A helical minibinder against ribosomal silencing factor RsfS

The starting design was a 72-residue minibinder that laid its first helix across RsfS from Candidatus Schekmanbacteria, with its second helix beside a target loop.

Target: MQAVQFALDKKAEEPVVFDVRKFTSIADYFFICHGNSDRQVKAITENIIEQFKNTGIKHLSAEGFGQCTWVILDYSDVIVHVFRKEERDYYNLEGLWGDATRVKIATAKKQG

Starting binder: GFFLEENMSPEEQALARIHRFMVRKAIRRLRRDPSPENFEKARRYLAEQGKLSPRKLRVFRAALAEVLAEFQ

Modelled complex:
Amino acid sequence: MQAVQFALDKKAEEPVVFDVRKFTSIADYFFICHGNSDRQVKAITENIIEQFKNTGIKHLSAEGFGQCTWVILDYSDVIVHVFRKEERDYYNLEGLWGDATRVKIATAKKQG
Amino acid sequence: GFFLEENMSPEEQALARIHRFMVRKAIRRLRRDPSPENFEKARRYLAEQGKLSPRKLRVFRAALAEVLAEFQ
């Protein structure tokens, strides 16, 4: 899950990955994170897009990038959600998928 | 537009947006590659929505109608 690493490089907060394969056939994983401002959301989103592009992977679609309060990127098997903090709390998307299995995110970055 | 988004709960608003995104994804995949595999994926996705509560199903139906109008 390289998207998690790309988001963390731009200080995305509270990353969560849901394995949604048992609940929908449209994707395998939802990745959710937030930035504290629309500018941070933009920075996180741009880094994800640029770093995937550098590995030869392009998103199939993107929505919400003009406002950067809730950006959704389609990376085929992975759907990326980059929220502004206020919108993450307001919509509570994690509550909608709370029955899905959370995938453990490797936290080896603490080793620096 | 059948549900006014300002009358929906935050949960329903989020669900509507996700439904629109996912319906667009399914349609674009079929248009790009109308293989039996992708038809099965679309069929399965639609069948999954039949399990929604009546209120959530109405949210999905509105999202579906809105997206289908976009693709005319």
């Amino acid at each position: 899950m390289q998207a998690v690493q790309f988001a963390l490089d731009k200080k995305a907060e509270e990353p969560v990955v849901f394995d949604v394969r048992k609940f929908t056939s449209i994707a395998d994983y939802f990745f959710i994170c937030h930035g504290n401002s629309d500018r941070q959301v933009k920075a996180i989103t741009e880094n994800i897009i640029e770093q995937f592009k550098n590995t030869g992977i392009k998103h199939l679609s993107a929505e919400g990038f003009g406002q950067c309060t809730w950006v959704i990127l389609d990376y085929s098997d992975v759907i990326v959600h980059v929220f502004r903090k206020e919108e993450r709390d307001y919509y509570n998307l994690e509550g909608l998928w709370g029955d899905a299995t959370r995938v453990k995110i490797a936290t080896a970055k603490k080793q620096g | 537009g059948f549900f006014l988004e300002e009358n929906m709960s935050p949960e329903e608003q989020a669900l509507a947006r996700i439904h629109r995104f996912m319906v667009r994804k399914a349609i674009r995949r079929l248009r790009r590659d109308p293989s039996p595999e992708n038809f099965e994926k679309a069929r399965r996705y639609l069948a999954e929505q039949g399990k929604l509560s009546p209120r959530k199903l109405r949210v999905f139906r509105a999202a579906l109608a809105e997206v289908l109008a976009e693709f005319q």

Along the first helix, binder Ile18, Phe21 and Met22 met a largely hydrophobic surface, while Arg24 and Lys25 paired with the target's Glu63 and Asp74. All structures and outcomes here came from computation, so better and worse reflect predictions and not measured affinities. Each mutant was made from the best binder so far, the template, and compared with it.

The first mutation was p.Arg17Glu. The arginine had lain against target Trp70 and Ile72 and hydrogen-bonded to the Trp70 backbone. Predicted affinity fell. Glutamate kept only the side-on contact with Trp70 and brought a negative charge near target Glu63, so repulsion probably compounded the lost bond.

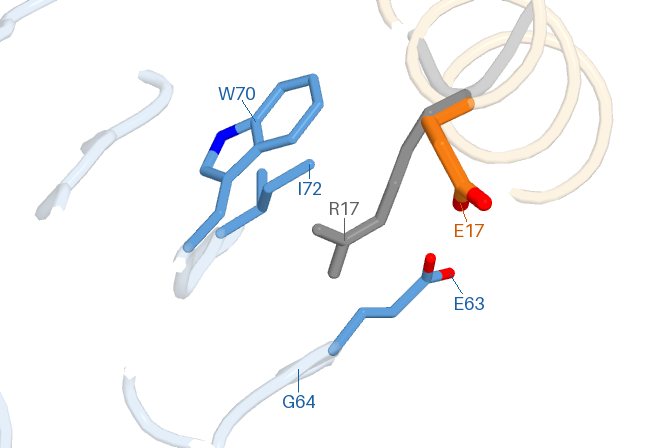
Position 17 with p.Arg17Glu near target Glu63, Trp70 and Ile72, showing the old side chain in gray, the new in orange and target residues in blue. Each close-up shows one of several predicted models, with close polar atoms joined by dashes; the text counts only contacts that most of the models share.

Next came p.Lys25Gln with p.Glu48Leu. Lys25 had bridged to target Asp74, bonded to the Ser76 backbone and touched Ile26 and Ile79; Glu48 had hydrogen-bonded to target Ser25. The mutant was predicted to bind more weakly. Gln25 bonded to target Ser61 instead, and Leu48 rested against Phe23 and Thr24. Either set of lost polar contacts could have been responsible.

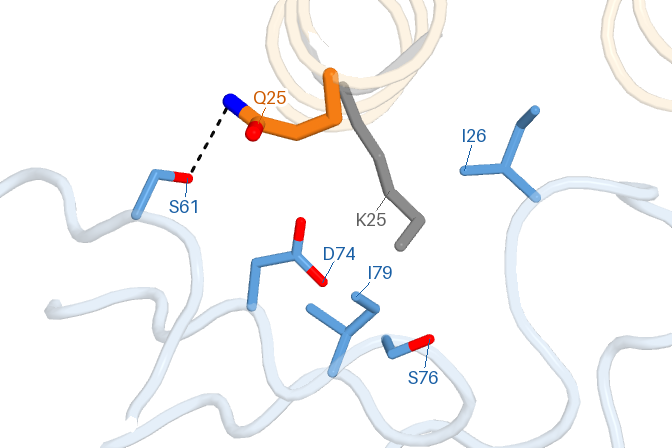
The p.Lys25Gln site with target Ser61, Asp74 and Ser76.

In the second helix, p.Lys41Tyr replaced a residue whose backbone bonded to target Ser25. Predicted affinity hardly moved. Tyrosine touched target Ile26 and bonded to its backbone, apparently an even trade, and the template stayed.

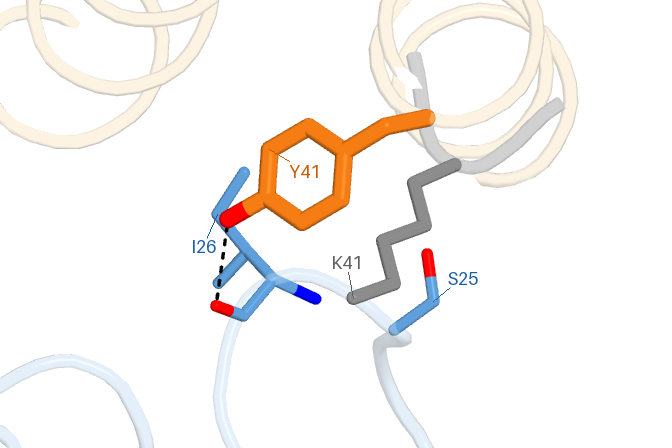
The p.Lys41Tyr site with target Ser25 and Ile26.

The mutation p.Ala26Pro altered a first-helix residue that only grazed target Ile26. It was predicted to weaken binding. Proline made fuller contact with that isoleucine, but it lacks the amide hydrogen needed within a helix and may have distorted this one.

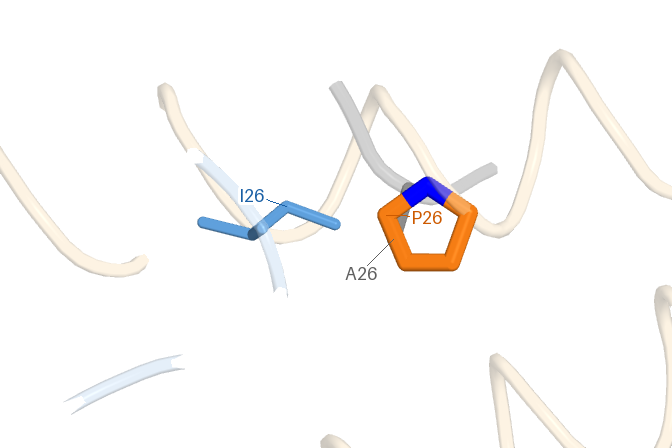
The p.Ala26Pro site beside target Ile26.

Then p.Glu11Gln and p.Leu15Phe were made together. Glu11 had rested on target Leu96, which Leu15 just brushed. This mutant was predicted to bind more tightly and became the template. Gln11 added a hydrogen bond to the backbone of target Asn92, while Phe15 remained peripheral. An amide can donate a bond where a carboxylate cannot, a plausible explanation, though neither mutation was tested alone.

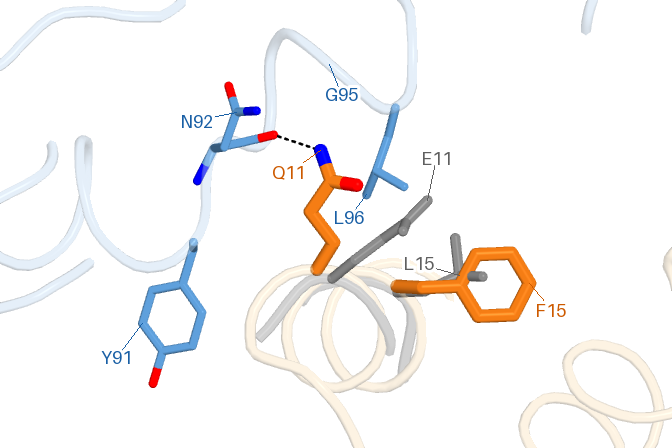
The p.Glu11Gln and p.Leu15Phe sites with target Asn92 and Leu96.

The following mutant carried p.Phe15Pro and p.Glu48Arg. Phe15 had skimmed target Leu96, and Glu48 in this template leaned on target Thr24. Predicted affinity dropped. Pro15 touched Leu96 and Arg48 reached the backbone of target Lys22, but binder Gln11 lost its bond to Asn92. Proline may have disturbed that end of the helix.

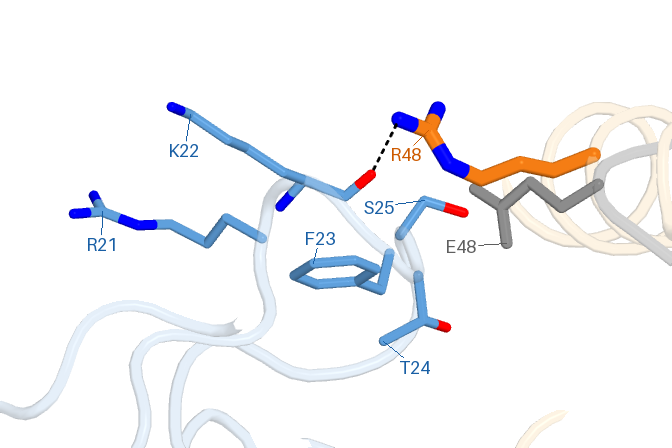
The p.Glu48Arg site with the target loop from Arg21 to Ser25.

Back on the first helix, p.Ala14Ile accompanied p.Arg24Tyr. Ala14 had sat against target Trp70 and Tyr91, and Arg24 had formed a salt bridge with target Glu63. The pair was predicted to weaken binding greatly. Tyr24 found no lasting partner; Ile14 additionally reached target Leu93, while binder Gln11 slipped off Leu96. Crowding at 14, the lost bridge at 24, or both may have been to blame.

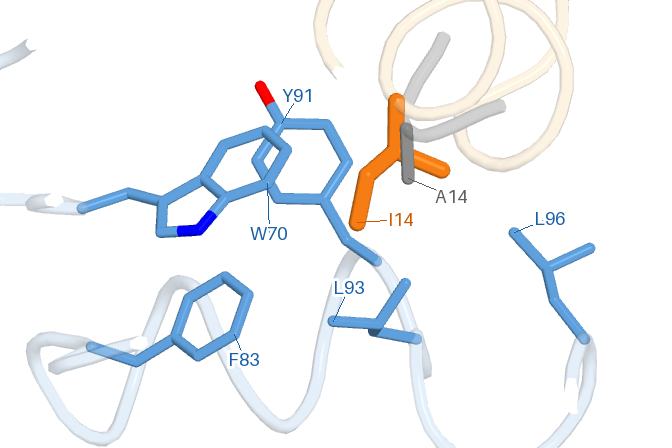
The p.Ala14Ile site with target Trp70, Tyr91 and Leu93.

With p.Arg44Phe, a residue at the fringe of target Ser25 became aromatic. The mutant was predicted to bind about as tightly as the template, which was retained. The ring settled against Ser25, but a small polar residue probably offered it little to bury.

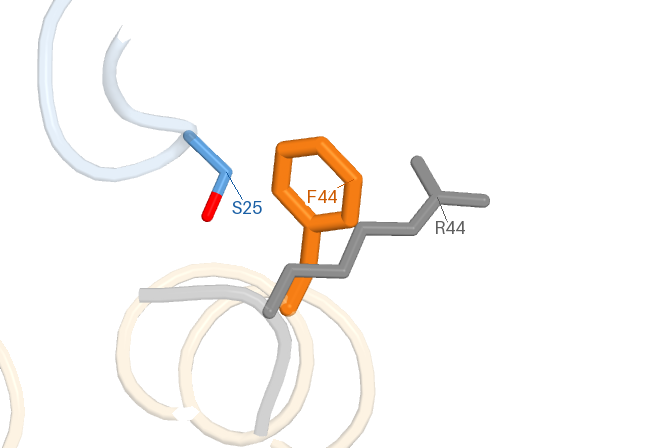
The p.Arg44Phe site beside target Ser25.

Next, p.Phe15Met was combined with p.Ile18Asp. Phe15 had been marginal to target Leu96, whereas Ile18 had nestled among target Trp70, His81 and Leu93. Predicted affinity fell sharply, and the binder could not be placed reliably. There were no contacts to interpret, but burying a carboxylate in that hydrophobic patch was the likelier problem.

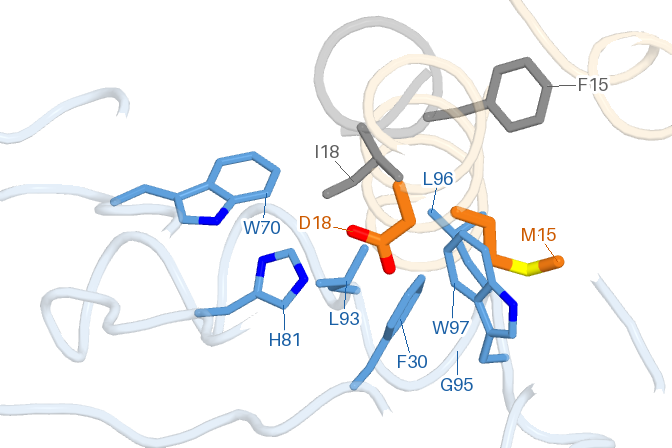
The p.Ile18Asp and p.Phe15Met mutant overlaid on the template's pose, with target Trp70, His81, Leu93 and Leu96.

The single mutation p.Glu48Gln changed the glutamate lying against target Thr24. It was predicted to strengthen binding, and the mutant became the template. Glutamine hydrogen-bonded to the backbones of target Arg21, Thr24 and Ser25 and also touched Phe23. Its amide, both donor and acceptor, seemed well matched to the loop's exposed backbone.

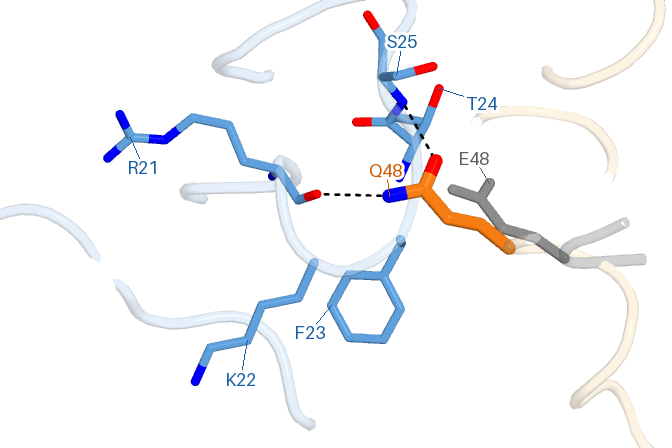
The p.Glu48Gln site with target Arg21, Phe23, Thr24 and Ser25.

On this template came p.Gln11His and p.Lys25Gly. Gln11 had bonded to the target's Asn92 backbone, and Lys25 had held target Asp74 and Ser76. The mutant was predicted to bind much more weakly. His11 kept the Asn92 bond and added one to target Tyr91, but Gly25 scarcely reached Asp74. Losing the lysine, and putting flexible glycine in mid-helix, probably mattered more.

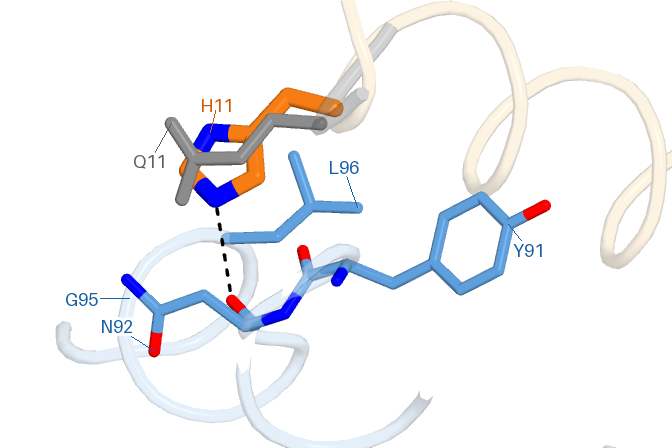
The p.Gln11His site with target Tyr91, Asn92, Gly95 and Leu96.

Another mutant joined p.Arg17Lys to p.Lys25Tyr, replacing the partners of target Trp70 and Asp74, respectively. Predicted affinity plunged, and no dependable binding arrangement emerged. Lysine preserved the charge at 17, while tyrosine could not form a salt bridge at 25. That fitted the earlier losses involving Lys25, although the arginine's shape may also have counted.

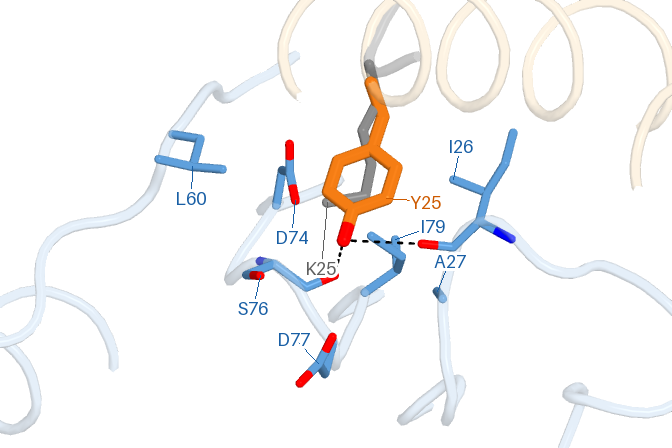
The p.Lys25Tyr site with target Ile26, Asp74, Ser76 and Ile79.

Then p.Lys41Arg was paired with p.Lys56Asp. Lys41 had made its backbone bond to target Ser25, and Lys56, in the third helix, had lightly touched target Leu96. Together they were predicted to weaken binding. Arg41 kept the bond and Asp56 had no persistent contact, differences too small to explain the result.

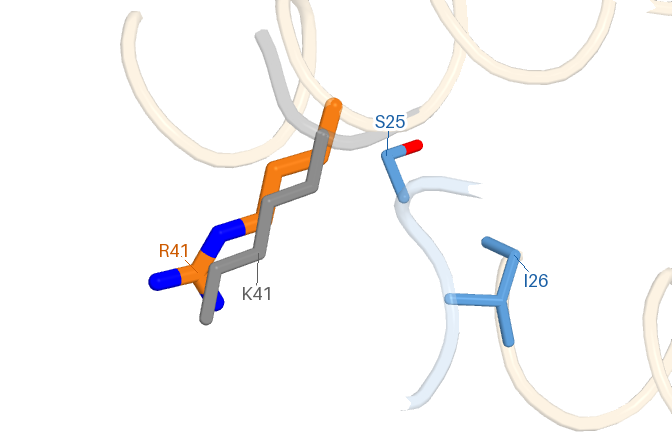
The p.Lys41Arg site with target Ser25 and Ile26.

Position 41 changed again in p.Lys41Leu, alongside p.Gln49Arg. The old residues had bonded to target Ser25 and the backbone of target Phe23, respectively. A large fall in affinity was predicted. Leu41 lay against target Ser25 and Ile26, Arg49 made no stable contact, and binder Gln48 lost its bonds to Arg21 and Thr24. Since 41 had tolerated tyrosine, disruption of the network around 48 and 49 seemed the likelier cause.

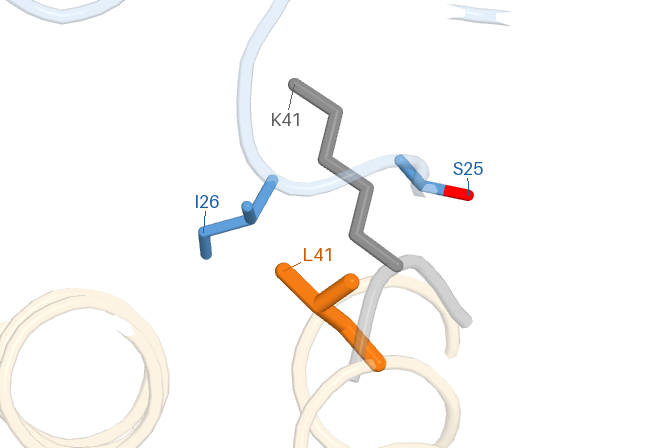
The p.Lys41Leu site with target Ser25 and Ile26.

In the middle of the interface, p.Ile18Leu came with p.Met22Thr. Ile18 had contacted target Phe30, Trp70, His81, Leu93 and Trp97, and Met22 had touched target Thr24 and Ile26. The mutant was predicted to bind more weakly. Leu18 retained only Phe30 and Trp97, and Thr22 only Ile26, suggesting that the patch was less well filled.

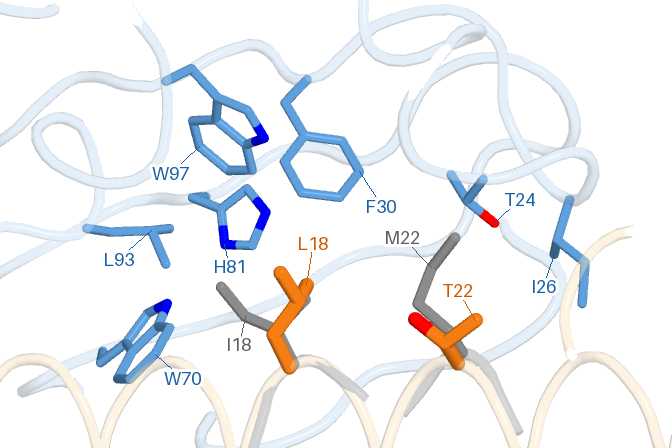
The p.Ile18Leu and p.Met22Thr sites with target Ile26, Phe30, Trp70 and Trp97.

The next pair was p.Ala14Gly and p.Ala47Glu. Ala14 had rested against target Trp70 and Tyr91, while Ala47 had no regular contact. Predicted affinity rose, making this the template. Gly14 only brushed the target, Glu47 stayed clear, and binder Gln13 now met Tyr91. Removing a methyl group may have let the helix settle differently, but the contacts gave no clear explanation and neither mutation was isolated.

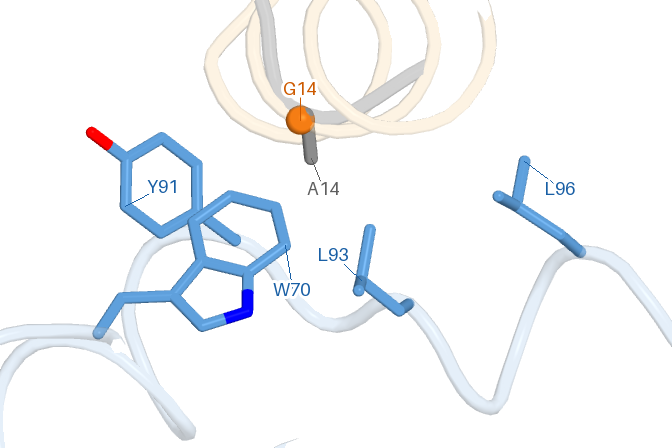
The p.Ala14Gly site with target Trp70, Tyr91 and Leu93.

After that, p.Arg17Leu was tried with p.Met22Glu. Arg17 had bonded to the target's Trp70 backbone, and Met22 now spanned target Thr24, Ile26, Ala27 and Phe30. The mutant was predicted to bind far more weakly. Leu17 touched Trp70 without the bond, and Glu22 kept only Ile26. A lost hydrogen bond and a charge beside hydrophobic residues could both have contributed.

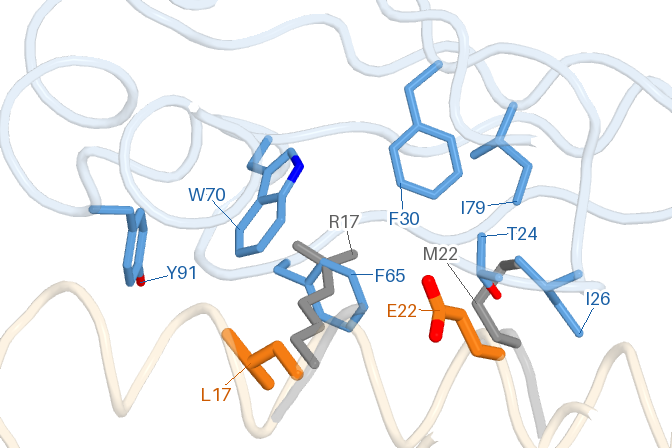
The p.Met22Glu and p.Arg17Leu sites with target Thr24, Ile26, Phe30 and Trp70.

The mutations p.Ile18Val and p.Phe21Tyr changed the isoleucine in the hydrophobic patch and the ring lying over target Glu63, Ile72, Asp74 and Ile79. Predicted affinity declined. Tyr21 added hydrogen bonds to target Ser61 and Asp74, while Val18 lost target His81. The new bonds may not have repaid the cost of burying a hydroxyl or shortening the side chain at 18.

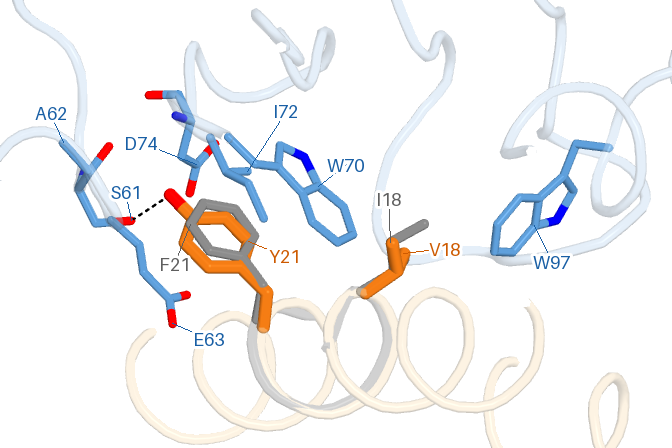
The p.Phe21Tyr and p.Ile18Val sites with target Ser61, Trp70, Ile72 and Asp74.

The best design therefore carried p.Glu11Gln, p.Ala14Gly, p.Leu15Phe, p.Ala47Glu and p.Glu48Gln. It was predicted to bind far more tightly than the starting design, with a confidently modelled interface.

Final binder: GFFLEENMSPQEQGFARIHRFMVRKAIRRLRRDPSPENFEKARRYLEQQGKLSPRKLRVFRAALAEVLAEFQ

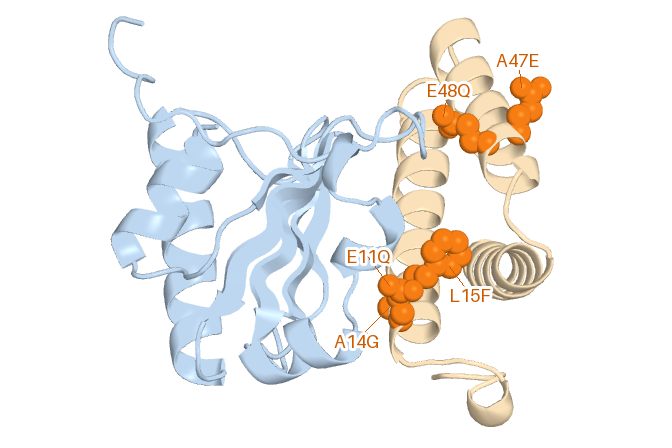
The final complex, with the target in pale blue, the binder in pale orange and side chains differing from the start as orange spheres.

Overall, the predictions favored a hydrophobic center of binder Ile18, Phe21 and Met22, covering the target surface around Phe30, Trp70, Ile72 and Ile79. Around it they favored positive side chains: Arg17 at the target's Trp70 backbone, Arg24 at Glu63 and Lys25 at Asp74. At the edges they favored amides that could bond to target backbone, with binder Gln11 at Asn92, and Gln48 and Gln49 along the loop from Arg21 to Ser25. A small residue appeared to suit binder position 14, while 41 and 44 accepted aromatic rings without gain.

The predictions disfavored mutants with acids at binder positions 17, 18 or 22, proline within the first helix, reshaped or shortened central side chains, or replacements for Lys25. Much of that evidence came from paired mutations, so the clearest individual preferences were for arginine over glutamate at 17, alanine over proline at 26 and glutamine over glutamate at 48.